User: My target is a YcfA family protein from Campylobacterales: MSSILKLIEKIQNQPTNVNYNDIKKILEYFGYELKSVRGSHHKFAKGNETIIIPYHKPIKEIYVTKILNRIKGDKQ

My starting binder is a nanobody: QVQLVESGGGLVQPGGSLRLSCAASGFPISGQFMNWVRQPPGKGLEWVSDINFDGSSTTYADSVEGRFTIIRDNDKKMVYLQMTSLKTEDTAVYYCARGLSLRIRGRRNLVITYEGQGTQVTVSS

Structure prediction before any mutation:
């Protein structure tokens, strides 16, 4: 199992203690790029698809869930 | 102590219907993708279906699409698999599983973190 798949396994098992760098690694693996940061809002984009991640320590669970839904539906 | 308990399997004739149940305990099911996977006799594990946290998105293997329906009831901590138009090829042990099924470069990658003991489905005339 690749290092990114192990990271995805970790956060789906425990979505309440996820750091931003792990989120960024996952998004980048699926082709997203950080495009802008406004306050706490980190905007990632892949073509016409965008996702905004409010920065927190840890990242709030609702945004971890949104990322998991997004990558589940992504055609890689 | 995570626990997934499958039930509802049995012997059915081709063309028949069956509804599998999965009772979950020991974890917050509402935060998890849930799956059905199966193991045909003498073969490896085969992914069947998954459903997201609130049931708004379901996906199915090509071999079962249109015949099987995955359902969840988060209040009762239950996941179901409604099977219709059963074929002999559907004979397998069916497992309820917690985890994520990802498609990467046309290949399905299963990030399954727990599965139950299974329930046997036998489709035979």
């Amino acid at each position: 199992m690749s290092s990114i798949l192990k990271l995805i396994e970790k956060i789906q098992n425990q979505p309440t203690n996820v750091n931003y760098n792990d989120i960024k690694k996952i998004l980048e693996y699926f082709g997203y790029e950080l495009k802008s940061v406004r306050g706490s809002h980190h905007k990632f984009a892949k073509g016409n698809e965008t996702i905004i991640i409010p920065y927190h320590k840890p990242i709030k669970e609702i945004y971890v869930t949104k990322i998991l839904n997004r990558i589940k539906g992504d055609k890689q | 102590q995570v626990q997934l308990v499958e039930s509802g399997g049995g012997l059915v004739q081709p063309g028949g219907s069956l509804r599998l149940s999965c009772a979950a305990s020991g974890f917050p099911i509402s935060g998890q993708f849930m799956n059905w996977v199966r193991q045909p006799p003498g073969k490896g594990l085969e992914w069947v279906s998954d459903i997201n946290f609130d049931g708004s998105s379901t996906t199915y293997a090509d071999s079962v699409e249109g015949r099987f329906t995955i359902i969840r009831d988060n209040d009762k901590k239950m996941v179901y698999l409604q099977m219709t138009s059963l074929k002999t090829e559907d004979t397998a042990v069916y497992y309820c599983a917690r985890g994520l099924s990802l498609r990467i470069r046309g290949r399905r990658n299963l990030v399954i973190t727990y599965e139950g003991q299974g329930t046997q489905v036998t489709v035979s005339s």

Where do they meet?

Advisor: On a mostly helical site. With each chain numbered sequentially, rather than by an antibody scheme, binder Phe33 and Phe53 together cover target Thr65, Leu68, Asn69 and Lys72, and binder Asp50 forms a salt bridge with that lysine. The binder's long loop, from Arg98 to Thr113, also meets target Lys72 and lies along target Leu5, Ile8, Glu9, Gln12 and Asn13. All structures and binding effects here are computed estimates, untested by experiment.

User: For the first round, is Phe33 to Leu a downgrade from the starting binder?

Advisor: Yes, a predicted downgrade, so the start remains the current lead. Phe33 rests against target Leu68, Asn69 and Lys72. The variant has no reliable pose, but a smaller leucine may cover that patch less well than a flat ring.

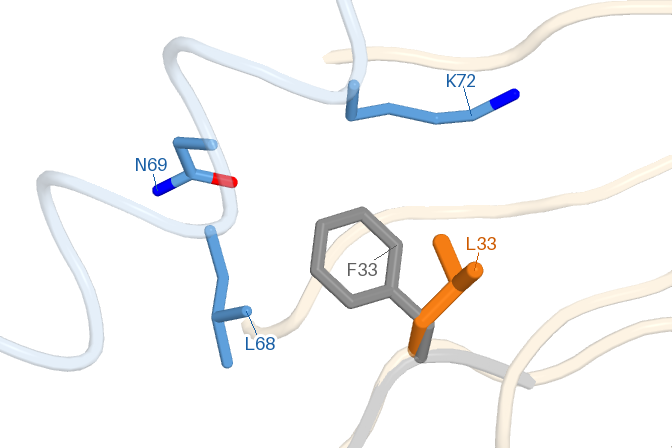
Phe33 to Leu is overlaid on the earlier pose near target Leu68, Asn69 and Lys72, with the old side chain gray, the new one orange and target residues blue. Dashes in these pictures mark polar contacts in a single prediction; only those that persist from model to model count as bonds in the text.

User: Would you keep or drop Gly99 to Leu with Ile104 to Met?

Advisor: Drop it; predicted binding suffers. Gly99 only grazes target Gln12, and binder Ile104 brushes target Leu5, Tyr29 and Gln76. The new contacts are uncertain. Replacing glycine could crowd the loop or restrict its shape, though neither swap can be singled out.

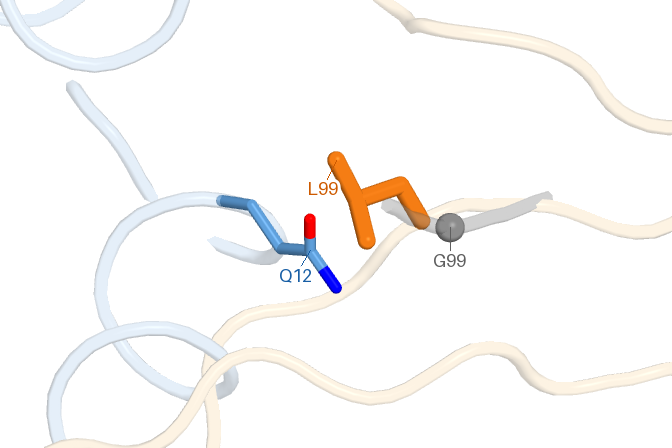
Gly99 to Leu is laid onto the earlier pose beside target Gln12.

User: Does Asp50 to Glu with Phe53 to Ser leave binding better or worse?

Advisor: Worse, by prediction, with no dependable placement. Glutamate keeps the charge that pairs with target Lys72 but reaches farther, while serine removes the ring lying on target Thr65 and Asn69. Either could be costly.

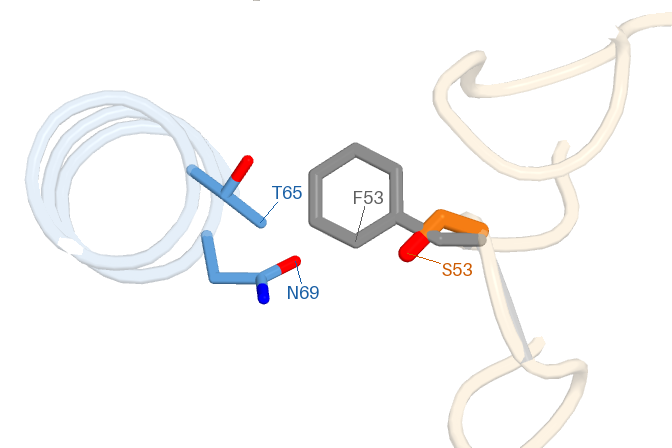
Phe53 to Ser appears on the earlier pose with target Thr65 and Asn69.

User: Before I order Asp50 to Tyr with Leu100 to Thr, does it hurt binding?

Advisor: Yes, binding is expected to suffer. Tyrosine gives up the salt bridge to target Lys72. Binder Leu100 leans on the same lysine and hydrogen-bonds through its backbone to target Gln12, and threonine is shorter and more polar. The pose is unresolved, but both swaps may loosen the hold on that lysine.

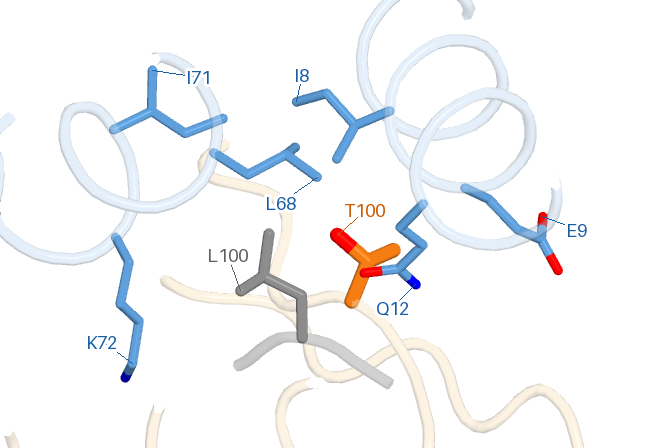
Leu100 to Thr is set on the earlier pose among target Ile8, Gln12, Leu68, Ile71 and Lys72.

User: Characterise the effect of Gly31 to Leu.

Advisor: Strongly favourable: predicted binding improves greatly, and this becomes the current lead. Glycine makes no lasting contact, whereas leucine reaches target Pro15 and Glu61. It probably extends the interface by burying nonpolar surface against the proline ring and the carbon stem of the glutamate.

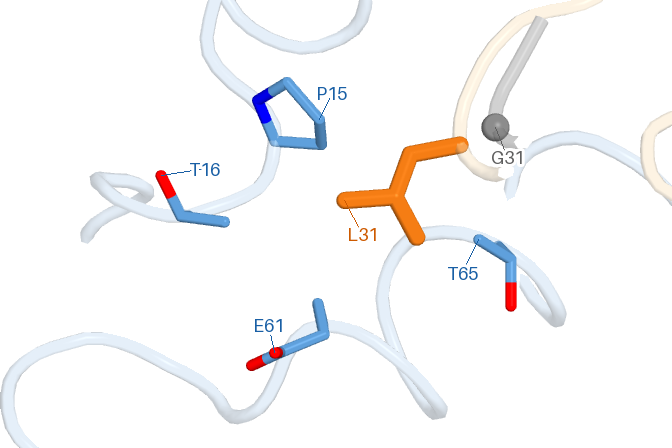
Gly31 to Leu is shown with target Pro15, Thr16, Glu61 and Thr65.

User: Should Leu31 to Asn with Asp50 to Trp count as a downgrade?

Advisor: Yes, a large one in the predictions, with no trustworthy pose. Polar asparagine replaces the leucine on target Pro15 and Glu61, and bulky, neutral tryptophan cannot form a salt bridge with target Lys72. Two useful contacts may be lost together.

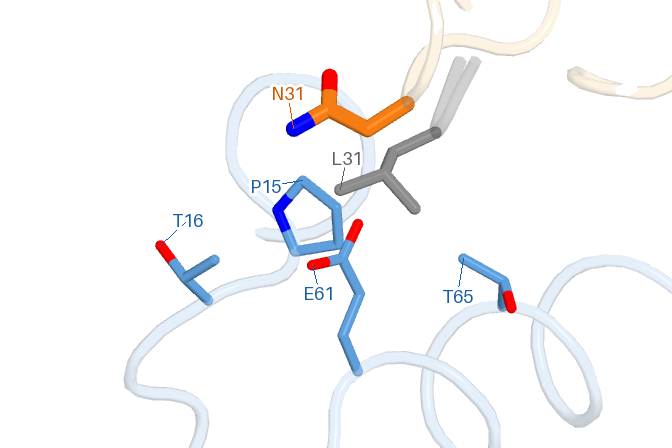
Leu31 to Asn is shown near target Pro15, Thr16, Glu61 and Thr65.

User: Is Asn109 to His one to keep or drop?

Advisor: Either way; modelled binding hardly shifts, so the current lead retains Asn109. Both side chains sit against target Leu5, which suggests the ring adds little to that contact.

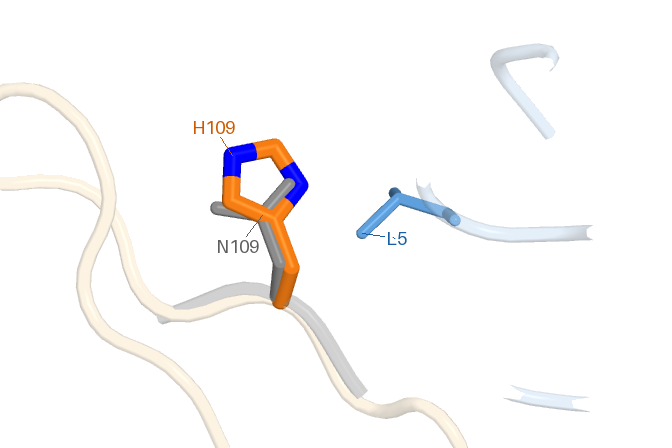
Asn109 to His is shown beside target Leu5.

User: Is binding better or worse with Ile104 to Arg and Asn109 to Pro?

Advisor: Far worse, as predicted, and the binder's position becomes uncertain. Arginine adds charge where isoleucine skims target Leu5, Tyr29 and Gln76. Proline replaces a residue touching target Leu5 and constrains the backbone. Either might disturb the long loop.

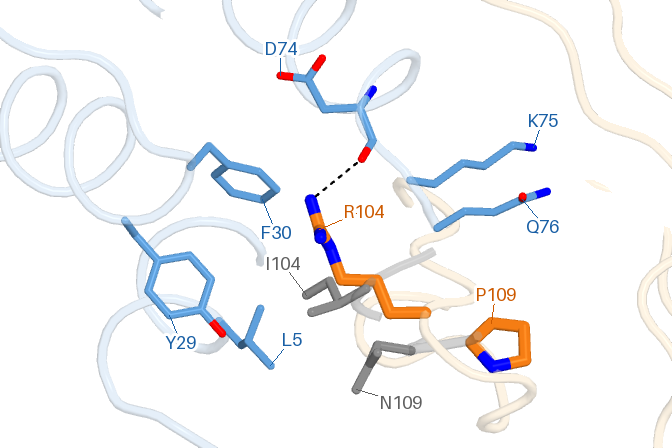
Ile104 to Arg and Asn109 to Pro are shown with target Leu5, Tyr29, Phe30, Asp74, Lys75 and Gln76.

User: Before Leu31 to Gly with Leu100 to Pro goes on the order sheet, does it hurt?

Advisor: Yes, predicted binding suffers badly, and no clear pose emerges. Glycine undoes the earlier gain at target Pro15 and Glu61. Binder Leu100 lies against target Leu68 and Lys72, with a backbone hydrogen bond to target Gln12. Proline, rigid and lacking an amide hydrogen, could upset that arrangement, though its share of the loss is unknown.

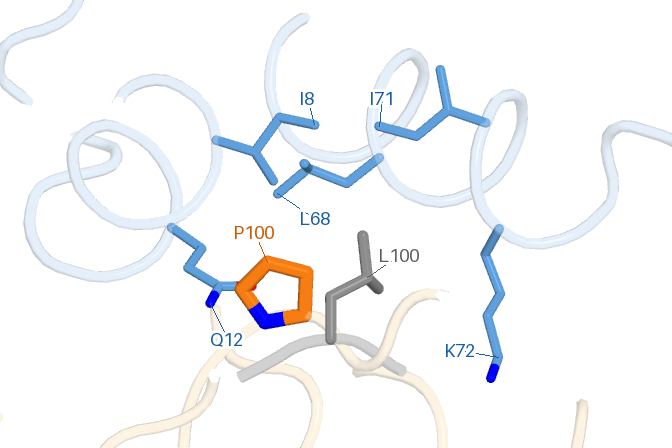
Leu100 to Pro is overlaid on the earlier pose with target Ile8, Gln12, Leu68, Ile71 and Lys72.

User: How would you characterise Arg103 to Glu?

Advisor: Neutral: computed binding is about the same, and Arg103 stays. Arginine lightly touches target Asp74 and Gln76; glutamate does likewise and also brushes target Lys75. These contacts seem too faint for the charge reversal to matter.

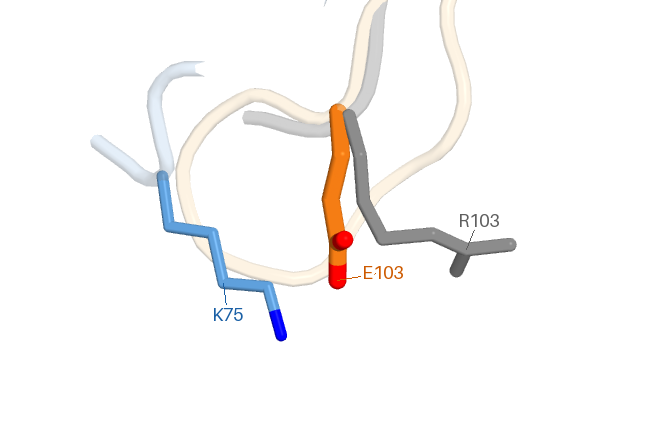
Arg103 to Glu is shown near target Lys75.

User: Is Ser57 to His with Arg98 to His a downgrade?

Advisor: No, a predicted upgrade, and both swaps join the current lead. Position 57 has no stable target contact before or after. Arg98 by this round only grazes target Asn13, as does its replacement. The contacts do not explain the gain.

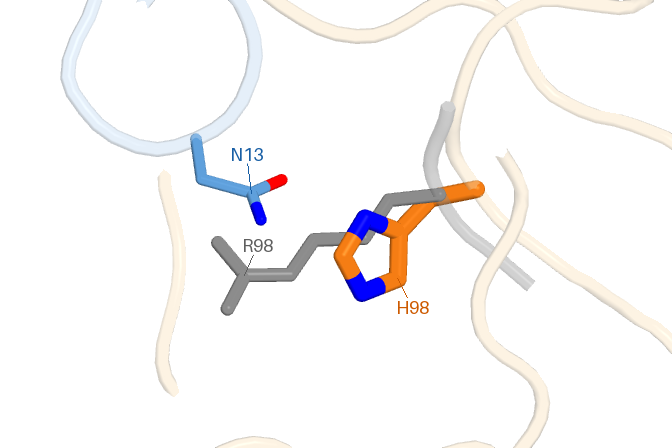
Arg98 to His is shown beside target Asn13.

User: Would you keep Phe53 to Tyr with Ser101 to Glu?

Advisor: Drop it; predicted binding falls sharply. Phe53 covers target Thr65, Leu68 and Asn69, and the backbone of binder Ser101 hydrogen-bonds to target Lys72. Without a reliable new pose, the cause is a guess: the added hydroxyl or the longer, charged side chain may fit poorly.

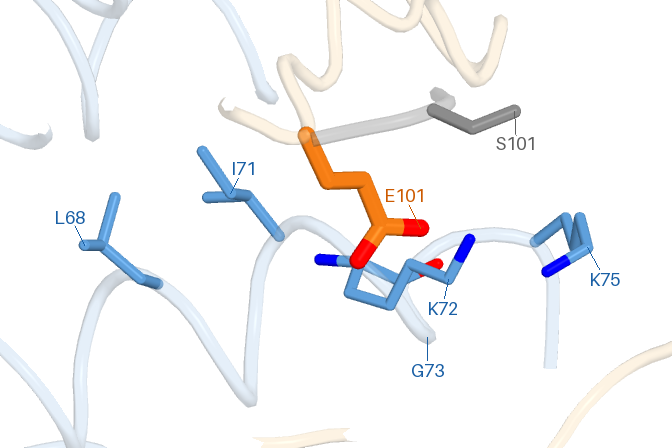
Ser101 to Glu is placed on the earlier pose near target Leu68, Ile71, Lys72, Gly73 and Lys75.

User: Tell me whether Phe33 to Tyr with Arg107 to Ile binds better or worse.

Advisor: Better, by prediction, so both swaps carry forward. Phe33 rests on target Leu68, Asn69 and Lys72; tyrosine stays against the lysine and hydrogen-bonds to the asparagine. Binder position 107 makes no steady contact in either form.

Elsewhere, binder His57 meets target Gln76, and binder Thr59 meets target Asp74, which also comes close to the like-charged binder Asp50. Binder Asn52 loses a hydrogen bond to target Asn69, while binder Leu100 and Leu102 leave target Leu68 and Ile8, respectively. The tyrosine's new bond plausibly helps, but neither swap is isolated.

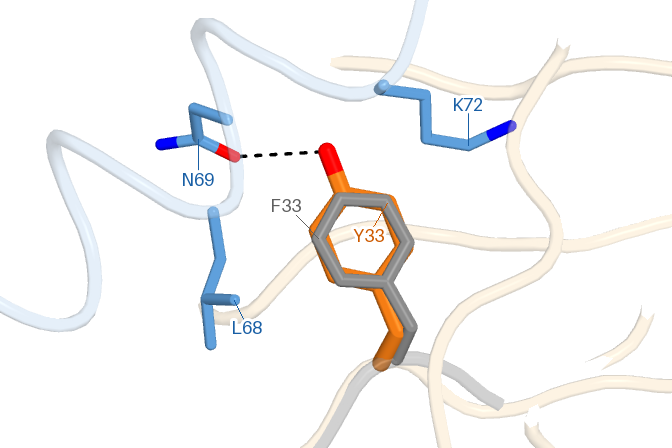
Phe33 to Tyr is shown with target Leu68, Asn69 and Lys72.

User: If I order Leu31 to Phe with Leu100 to Val, does binding suffer?

Advisor: Yes, the expected loss is large, with no convincing pose. Phenylalanine may be too bulky beside target Pro15 and Glu61. Valine may fall short of target Ile71 and Lys72, which binder Leu100 reaches while its backbone bonds to target Gln12. The two effects cannot be separated.

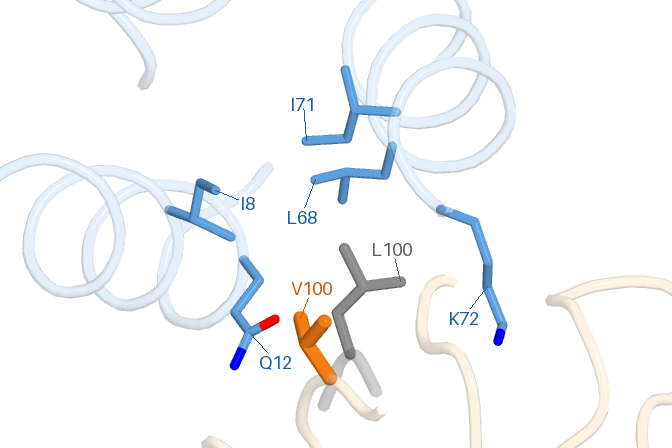
Leu100 to Val is laid onto the earlier pose among target Ile8, Gln12, Leu68, Ile71 and Lys72.

User: What is the effect of Val111 to Asn?

Advisor: Very unfavourable: modelled binding drops steeply. Valine nestles against target Leu5 and Glu9, with its backbone hydrogen-bonded to target Gln12. The variant cannot be placed reliably, but asparagine is similar in size, so lost hydrophobic packing is a likely cause.

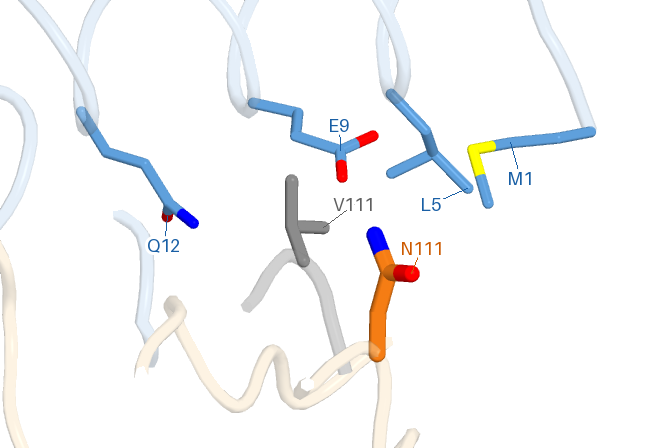
Val111 to Asn is shown with target Met1, Leu5, Glu9 and Gln12.

User: Should I consider Leu31 to Tyr a downgrade?

Advisor: Yes, a large predicted downgrade. Tyrosine still touches target Pro15 and Glu61, while binder Leu102 trades target Phe30 for Ile71. Those contacts do not readily explain such a loss; the larger, more polar ring may alter how the binder sits.

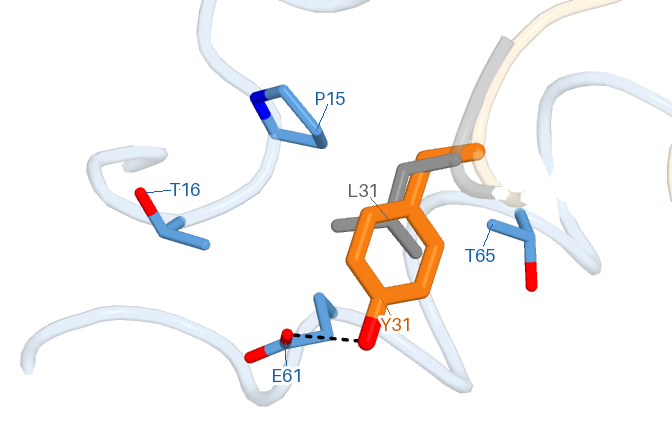
Leu31 to Tyr is shown with target Pro15, Thr16, Glu61 and Thr65.

User: Which design is best overall?

Advisor: The one carrying Gly31 to Leu, Phe33 to Tyr, Ser57 to His, Arg98 to His and Arg107 to Ile. It is predicted to bind far better than the start, with a confidently modelled interface: QVQLVESGGGLVQPGGSLRLSCAASGFPISLQYMNWVRQPPGKGLEWVSDINFDGSHTTYADSVEGRFTIIRDNDKKMVYLQMTSLKTEDTAVYYCAHGLSLRIRGIRNLVITYEGQGTQVTVSS

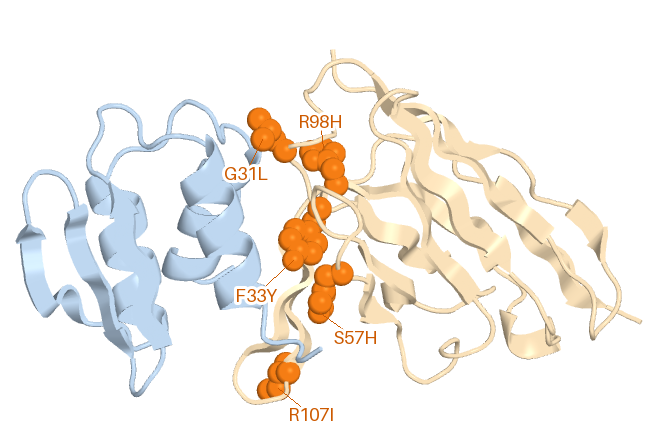
The whole complex is shown with the target pale blue, the binder pale orange and side chains that differ from the start as orange spheres.

User: What does this target want from a binder?

Advisor: The predictions favour aliphatic side chains at two binder positions: Leu31 against target Pro15 and Glu61, and Val111 against target Leu5 and Glu9. They also favour an aromatic ring at binder position 33, where tyrosine can hydrogen-bond to target Asn69.

Target Lys72 is a hub, pairing with binder Asp50, touching binder Tyr33, Leu100 and Leu102, and bonding to the backbone of binder Ser101 and Arg103. Target Gln12 anchors binder Gln32, Leu100 and Val111 through hydrogen bonds. Keeping the binder's acidic Asp50, aromatic Phe53 and aliphatic Leu100 looks prudent, though that evidence comes only from paired swaps.

The binder appears to tolerate glutamate at 103 and histidine at 109. The predictions argue against glycine or tyrosine at 31, leucine at 33 and asparagine at 111, and, less certainly, against proline in the long loop.